The binder covers a patch of peptidylprolyl isomerase where aromatic side chains from strands and a helix lie among several loops. It is a nanobody, and it meets this surface with its CDR2 and CDR3 loops. All structures and binding outcomes here are computed predictions, not laboratory measurements.

Target sequence: MGVEKQVIRPGTGPKPTPGQTVTVHCTGYGKNGDLSEKFWSTKDPGQQPFSFQIGKGSVIKGWDEGVMGMQVAEVARLRVLFHQTLNPFQVYLVVLQLHI

Starting binder: QVQLVESGGGSVQAGGSLRLSCAASGKFSSFKAVGWFRQAPGKEREGVAALYTSFGETYYADSVKGRFTVSLDNAKNTVYLQMNSLKPEDTALYYCAAMKRFSPSWINPDTFDYWGQGTQVTVSA

Predicted structure:
């Protein structure tokens, strides 16, 4: 199980520390294993930027680890692998823009 | 309007097992996630387990990991919580909940839009 990060646009400033509240914009891909299919975005109608306390295990797999390594204003693609299903590899692609 | 109804609660001795069921008036596959929460007297409602329907990923609170299993049977449109190796600390009112709008915060009850009335689980020493 793991998270791969690919920086799309470098950020500036500090990385978050465990326990901080971070706010992200995010678009999730990989609906039913199809990486061209969006399953969610903070920019969808009725959605807002998503805030969470990083490092607390309170969110889905890969976000604590992936966002911990991001700088403010960074845009990155996170590839998150799941292996707890009958199909041990489901990949979803999350494009994040970190705001602290 | 979606209605959720839990069943399968009851009394059991420590070390025993129970399986909770949750039925819905709408298809569970149309929700983003389904989850189980519990509340003991004098305590806050806490997340127990959740299943995200798009990827089939499951999440568990540390206190139940390895003992509880959440599953979804799409053919029967029923969510289950298998509870093994029960402890007196597991005594609580158990709620089924469904998430309509995606949130990565599986443990936060505020991200779940529909709630059942709860089923009591009592584990005696």
């Amino acid at each position: 199980m793991g998270v791969e990060k690919q920086v799309i646009r470098p950020g500036t400033g500090p990385k978050p520390t465990p326990g901080q509240t971070v706010t992200v914009h995010c678009t999730g891909y990989g609906k039913n294993g199809d990486l061209s299919e969006k399953f969610w975005s903070t920019k969808d109608p009725g959605q807002q930027p998503f805030s969470f306390q990083i490092g607390k295990g309170s969110v889905i797999k890969g976000w604590d680890e992936g966002v911990m390594g991001m700088q403010v204003a960074e845009v990155a693609r996170l590839r998150v692998l799941f292996h707890q299903t009958l199909n041990p590899f489901q990949v979803y692609l999350v494009v994040l823009q970190l705001h602290i | 309007q979606v209605q959720l109804v839990e069943s399968g609660g009851g009394s059991v001795q420590a070390g025993g097992s129970l399986r909770l069921s949750c039925a819905a008036s709408g298809k569970f596959s149309s929700f983003k996630a389904v989850g189980w929460f519990r509340q003991a007297p004098g305590k806050e409602r806490e997340g127990v387990a959740a299943l995200y329907t798009s990827f089939g990923e499951t999440y568990y609170a540390d206190s139940v990991k390895g003992r509880f299993t959440v599953s979804l049977d799409n053919a029967k449109n029923t969510v289950y919580l298998q509870m093994n190796s029960l402890k007196p600390e597991d005594t609580a009112l158990y709620y089924c909940a469904a998430m309509k709008r995606f949130s990565p915060s599986w443990i936060n009850p505020d991200t779940f839009d529909y709630w059942g009335q709860g089923t009591q689980v009592t584990v005696s020493a």

Numbering runs sequentially along each chain, not by an antibody scheme. Every replacement is made in the binder and compared with the reference, the best design so far.

## Trial 1: Tyr59

Q: Tyr59 in CDR2 rests against target Ile60 and Lys61 and hydrogen-bonds to the latter's backbone. Does Tyr59→Asp reduce binding?

A: Yes, predicted binding falls, and the starting design remains the reference. The variant cannot be placed reliably on the target. Aspartate is probably too short and polar to stand in for the ring.

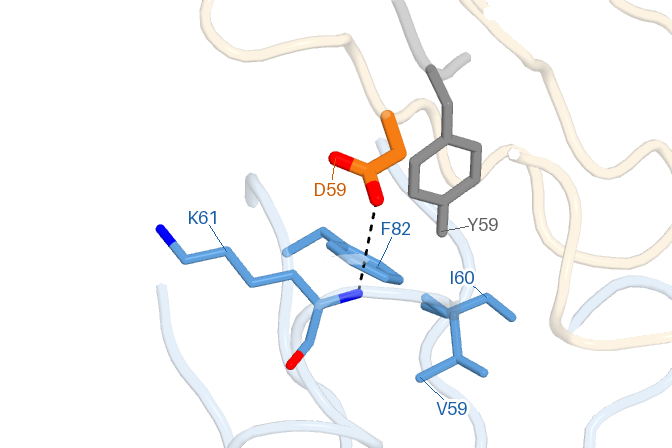
Tyr59→Asp with target Val59, Ile60, Lys61 and Phe82; the old side chain is gray, the new one orange and the target's residues blue. Dashes in these pictures mark polar contacts in a single prediction; the text counts only contacts that most of the models share.

## Trial 2: Ile107

Q: Ile107 in CDR3 lies against target Ser58. Would swapping the reference for the Ile107→Asn variant improve our hit?

A: Yes, a large predicted improvement, and this becomes the reference. Asn107 touches the same serine, so the contacts alone do not explain the gain. A compact polar group may suit this polar spot better than a hydrocarbon.

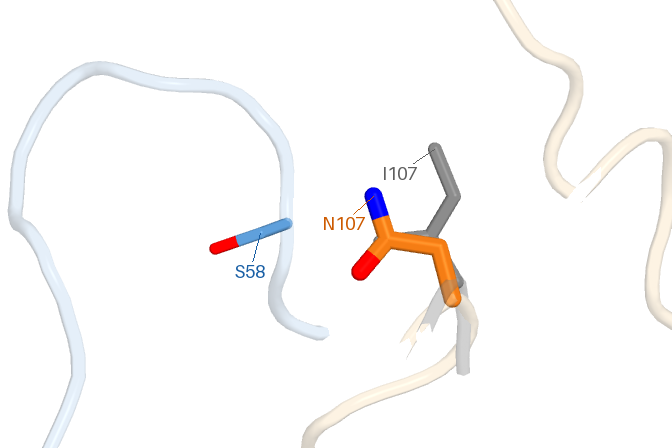
Ile107→Asn beside target Ser58.

## Trial 3: Ser30

Q: Ser30 in CDR1 makes no lasting contact with the target. Does the Ser30→Asn variant bind more tightly or more loosely than the reference?

A: Neither; it is predicted to bind about as well, and is not kept. Asparagine also stays clear of the target, which probably explains the indifference.

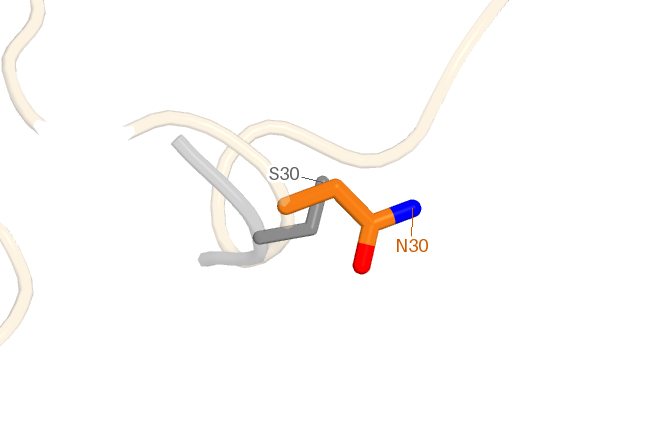
Ser30→Asn, with no target residue near enough to draw.

## Trial 4: Glu57 and Trp106

Q: Glu57 in CDR2 touches target Phe82 and hydrogen-bonds to the backbone of His83 and Gln84. Trp106 in CDR3 lies on target Ser58 and Val59 and bonds to the backbone of Gly57 and Ser58. How does Glu57→Phe/Trp106→Phe stack up against the reference?

A: Roughly level in the prediction, so the reference stands. Phe57 meets target Ile60, Phe82 and Gln84, while Phe106 covers target Ser58, Val59 and Ile60. Elsewhere, hydrogen bonds to target Asn32 and Gln84 appear, but binder Tyr59 loses its Ile60 contact and its bond to Lys61. Gains and losses may cancel.

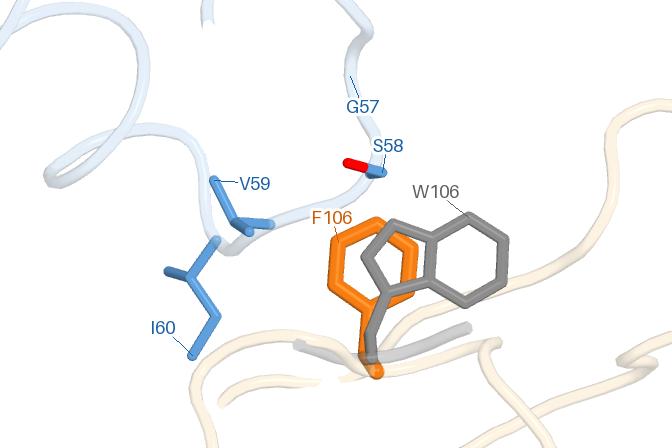
Trp106→Phe with target Gly57, Ser58, Val59 and Ile60.

## Trial 5: Phe55 and Pro104

Q: Phe55 in CDR2 touches target Phe82. Pro104 in CDR3 nestles among target Trp40, Phe50, Ile60 and Trp63, sharing a backbone hydrogen bond with Ile60. Does Phe55→Leu/Pro104→Tyr reduce binding?

A: Yes, predicted binding drops sharply, and the pair is discarded. No dependable bound structure emerges. Tyrosine may be too large for the aromatic hollow that holds proline, though the leucine could also contribute.

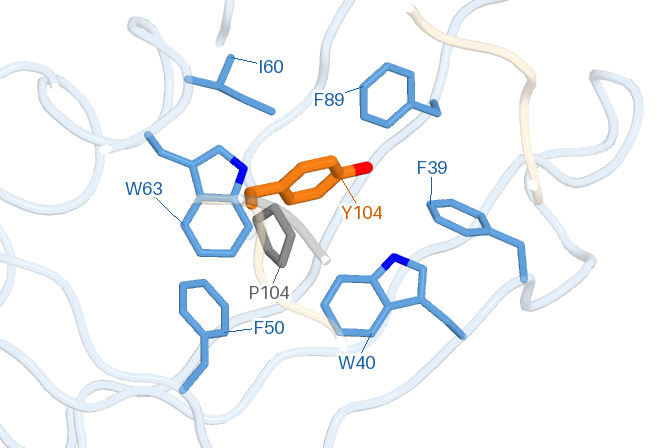
Pro104→Tyr with target Phe39, Trp40, Phe50, Ile60, Trp63 and Phe89.

## Trial 6: Phe55 and Ser103

Q: Binder Phe55 leans on target Phe82, while Ser103 in CDR3 only grazes target Phe50. Would adopting Phe55→Val/Ser103→Arg improve our hit?

A: No, a large predicted setback. Val55 still reaches target Phe82 and Arg103 settles against Phe50, but binder Glu57 loses its bond to target His83. Either losing a ring or placing a bulky charge beside the aromatic patch could be responsible.

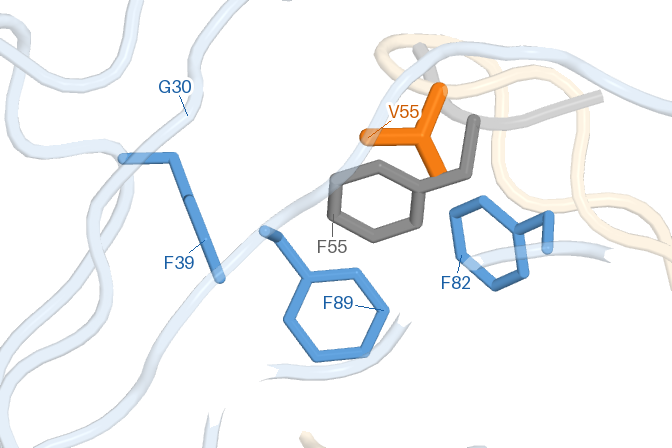
Phe55→Val with target Gly30, Phe39, Phe82 and Phe89.

## Trial 7: Ser103 and Ser105

Q: In CDR3, Ser103 brushes target Phe50 and Ser105 sits against it. Does Ser103→Ile/Ser105→Tyr bind more tightly or more loosely than the reference?

A: Far more loosely, by prediction, so both serines stay. The variant's position on the target is uncertain. Larger neighbours on either side of binder Pro104 may keep it from seating.

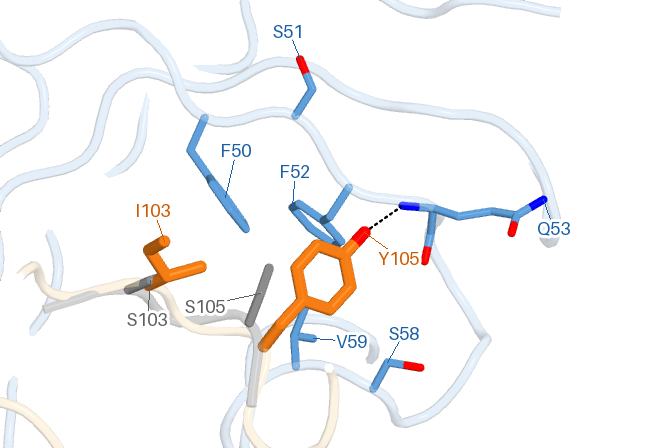
Ser103→Ile/Ser105→Tyr with target Phe50, Ser51, Phe52, Gln53, Ser58 and Val59.

## Trial 8: Ser54 and Asn107

Q: Ser54 in CDR2 just reaches target Asn32, and binder Asn107 touches target Ser58. How does Ser54→Gly/Asn107→Asp stack up against the reference?

A: Roughly level in computed binding, and neither replacement is kept. Gly54 skims target Asn87, Asp107 holds the Ser58 contact, and binder Glu57 loses its bond to target His83. Aspartate resembles asparagine in size and shape, which may be why it is tolerated.

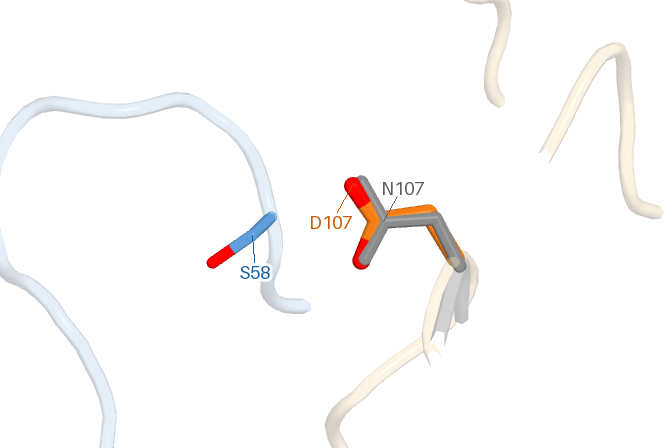
Asn107→Asp beside target Ser58.

## Trial 9: Phe102

Q: Phe102 in CDR3 presses against target Phe39 and Trp40. Does Phe102→Arg reduce binding?

A: Yes, it greatly reduces predicted binding. Arg102 meets the same rings, while binder Phe55 moves from target Phe82 to Gly30 and Gln90, and binder Glu57 trades its His83 bond for one to target Gln90. A flexible, charged chain probably fits these aromatics less well than a flat, nonpolar ring.

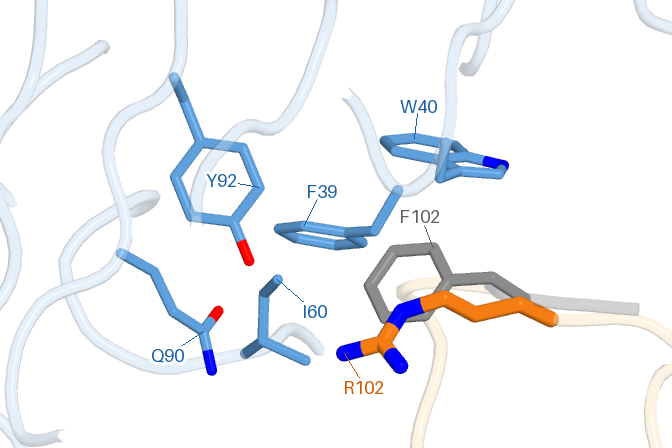
Phe102→Arg with target Phe39, Trp40, Ile60, Gln90 and Tyr92.

## Trial 10: Tyr59 and Asn107

Q: Binder Tyr59 contacts target Ile60 and Lys61, bonding to the latter's backbone, and binder Asn107 touches target Ser58. Would switching to Tyr59→Phe/Asn107→Arg improve our hit?

A: No, a predicted setback. Phe59 touches target Ile60 and Phe82 but has no hydroxyl for that bond. Arg107 only skims target Lys56, Gly57 and Ser58, and binder Trp106 loses part of its hold on that loop. The missing hydroxyl, the long arginine or both may be at fault.

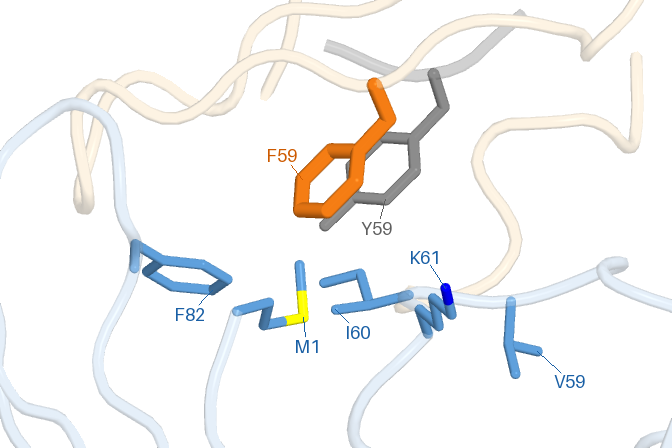
Tyr59→Phe with target Met1, Val59, Ile60, Lys61 and Phe82.

## Trial 11: Ser54 and Asn108

Q: Binder Ser54 grazes target Asn32, and Asn108 in CDR3 has no regular partner on the target. Does Ser54→Leu/Asn108→Asp bind more tightly or more loosely than the reference?

A: More tightly, the prediction says, making this the new reference. Leu54 reaches target Phe39, Asp108 stays out of contact, and binder Glu57 loses its bond to target His83. The added nonpolar contact is a plausible cause, but neither replacement is tested alone.

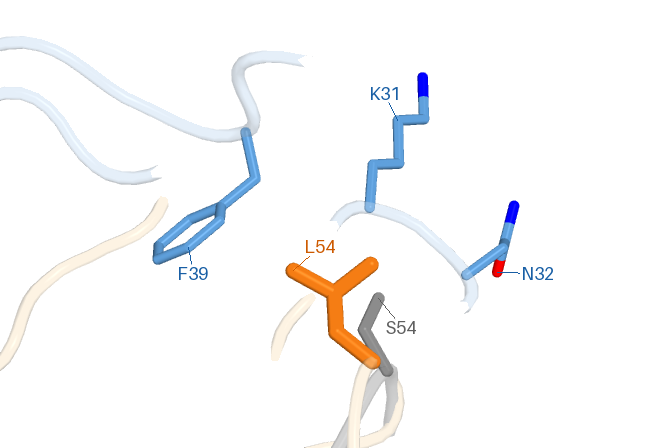
Ser54→Leu with target Lys31, Asn32 and Phe39.

## Trial 12: Ser30 and Glu57

Q: Binder Ser30 lies off the interface, and binder Glu57 rests on target Phe82. How does Ser30→Asn/Glu57→Ser stack up against the reference?

A: Ahead of it in predicted binding, and both replacements carry forward. Ser57 keeps the Phe82 contact, and Asn30 has no steady partner. The backbones of binder Leu54 and Phe55 now bond to target Asn87, and binder Phe102 takes over from Pro104 in packing against target Ile60. The smaller serine may let CDR2 resettle; Ser30→Asn alone makes little difference, though that comparison uses an earlier reference.

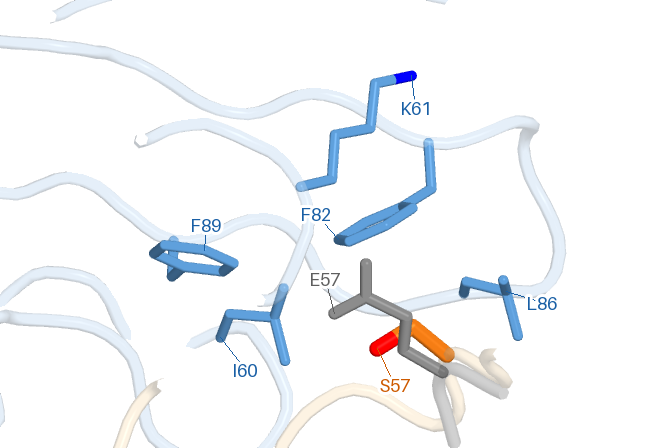
Glu57→Ser with target Ile60, Lys61, Phe82, Leu86 and Phe89.

## Trial 13: Leu54 and Phe102

Q: Binder Leu54 touches target Lys31 and Phe39, its backbone bonding to Asn32 and Asn87. Binder Phe102 meets target Phe39, Trp40 and Ile60. Does Leu54→Ile/Phe102→Met reduce binding?

A: Yes, the predicted loss is large. Ile54 keeps target Phe39 and Asn32 but gives up Lys31 and Asn87, while Met102 keeps both rings but not Ile60. Both replacements are nonpolar, suggesting that shape matters as well as hydrophobicity.

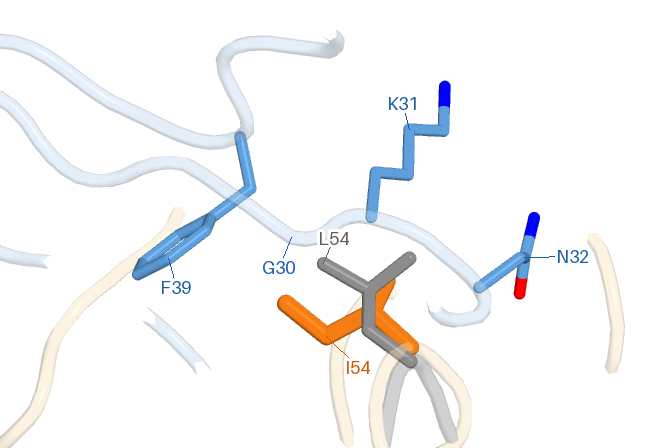
Leu54→Ile with target Gly30, Lys31, Asn32 and Phe39.

## Trial 14: Phe55 and Tyr59

Q: Binder Phe55 now lies against target Phe39 and Phe89, with a backbone bond to Asn87, and binder Tyr59 covers target Ile60 and Lys61. Would taking Phe55→Leu/Tyr59→Thr improve our hit?

A: No, a major setback in modelled binding. Leu55 retains only target Phe39, and Thr59 scarcely reaches target Val59, Ile60 and Lys61. Binder Leu54 also loses target Phe39 and Asn87. The smaller side chains probably leave this side of the interface underfilled.

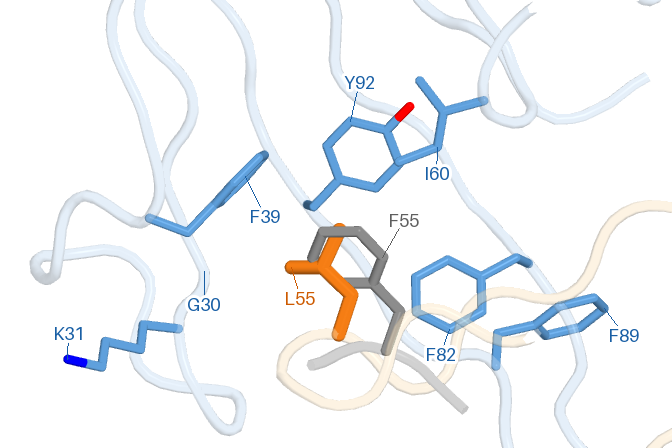
Phe55→Leu with target residues including Phe39, Ile60, Phe82 and Phe89.

## Trial 15: Phe102 and Ser105

Q: Binder Phe102 contacts target Phe39, Trp40 and Ile60, and binder Ser105 contacts target Phe50. Does Phe102→Leu/Ser105→Gly bind more tightly or more loosely than the reference?

A: Much more loosely, as computed, and no trustworthy placement is found. Losing the ring would fit the other results at position 102, but glycine may also make CDR3 too flexible.

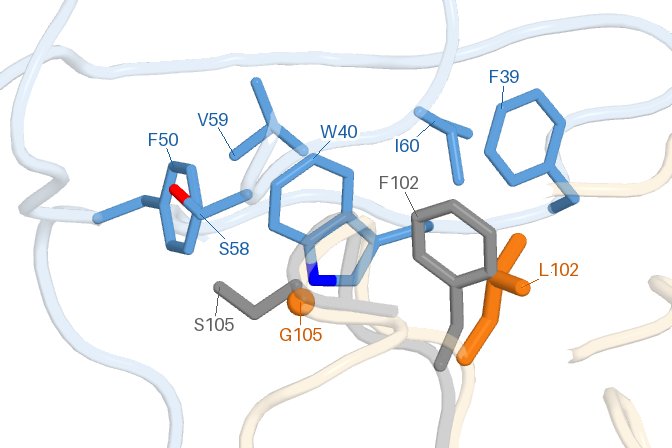
Phe102→Leu/Ser105→Gly laid onto the reference's pose, with target Phe39, Trp40, Phe50, Ser58, Val59 and Ile60.

## Trial 16: Tyr59 and Ser105

Q: Binder Tyr59 rests on target Ile60 and Lys61, and binder Ser105 on target Phe50. How does Tyr59→Trp/Ser105→Phe stack up against the reference?

A: Far behind it in the prediction, and the binder shifts on the target. Trp59 lands on target Ser41, Thr42, Gln47 and Phe50, and Phe105 on target Trp40, Val80, Phe82, Phe89 and Val91. Binder Tyr52 and Leu54 lose contacts. The added bulk probably does not fit the original arrangement.

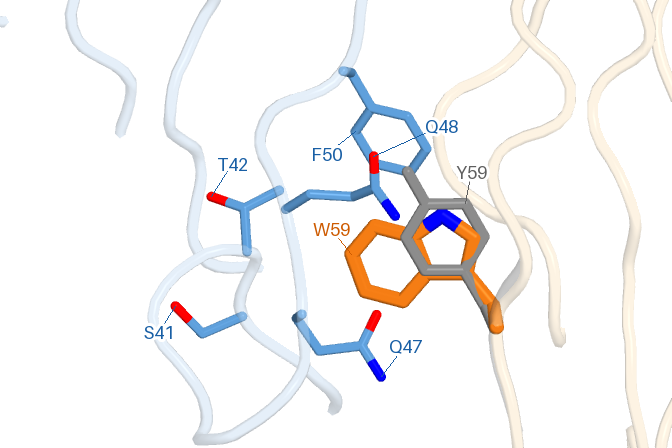
Tyr59→Trp, with the old binder laid onto the new pose, beside target Ser41, Thr42, Gln47, Gln48 and Phe50.

## Trial 17: Trp106

Q: Binder Trp106 covers target Ser58 and Val59 and hydrogen-bonds to the backbone of Gly57 and Ser58. Does Trp106→Ser reduce binding?

A: Yes, predicted binding falls steeply. Ser106 keeps only the backbone bond with target Ser58, and binder Tyr59 comes away from target Ile60 and Lys61. Since phenylalanine is tolerated here within the pair in trial 4, a broad ring probably matters more than the bond to Gly57.

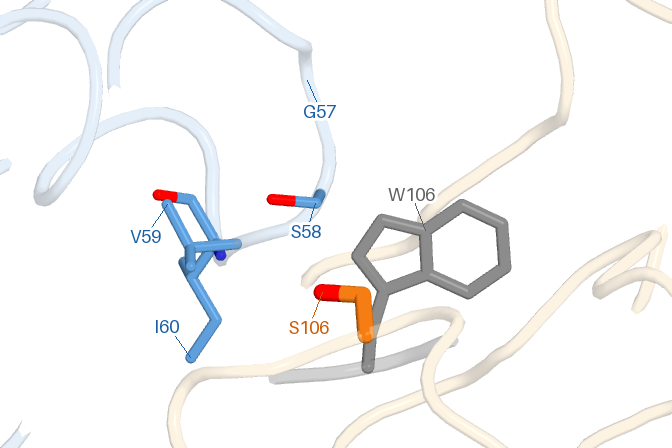
Trp106→Ser with target Gly57, Ser58, Val59 and Ile60.

## The final design

The best design comes from trial 12 and carries Ser30→Asn/Ser54→Leu/Glu57→Ser/Ile107→Asn/Asn108→Asp. It is predicted to bind far better than the start, and its interface is modelled with confidence.

Final binder: QVQLVESGGGSVQAGGSLRLSCAASGKFSNFKAVGWFRQAPGKEREGVAALYTLFGSTYYADSVKGRFTVSLDNAKNTVYLQMNSLKPEDTALYYCAAMKRFSPSWNDPDTFDYWGQGTQVTVSA

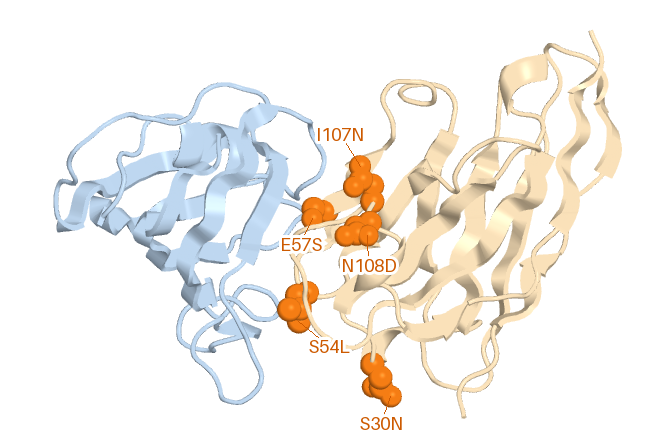
The final complex, with the target pale blue, the binder pale orange and the side chains that differ from the start as orange spheres.

## What this target wants

In CDR3, the predictions favor Phe102 against target Phe39, Trp40 and Ile60, and Pro104 among target Trp40, Phe50 and Trp63, flanked by small serines. They also favor an aromatic ring at binder position 106, over target Ser58 and Val59, followed by a compact polar residue at 107.

In CDR2, they favor Leu54 and Phe55 on target Phe39, serine at 57 beside target Phe82, and Tyr59 over target Ile60 and Lys61. Binder Tyr52 also touches Ile60 but is never varied.

The predictions argue against removing the rings at binder positions 59, 102 and 106. With less certainty, because those replacements come in pairs, they also disfavor shrinking Phe55 or adding bulk at positions 103 to 105.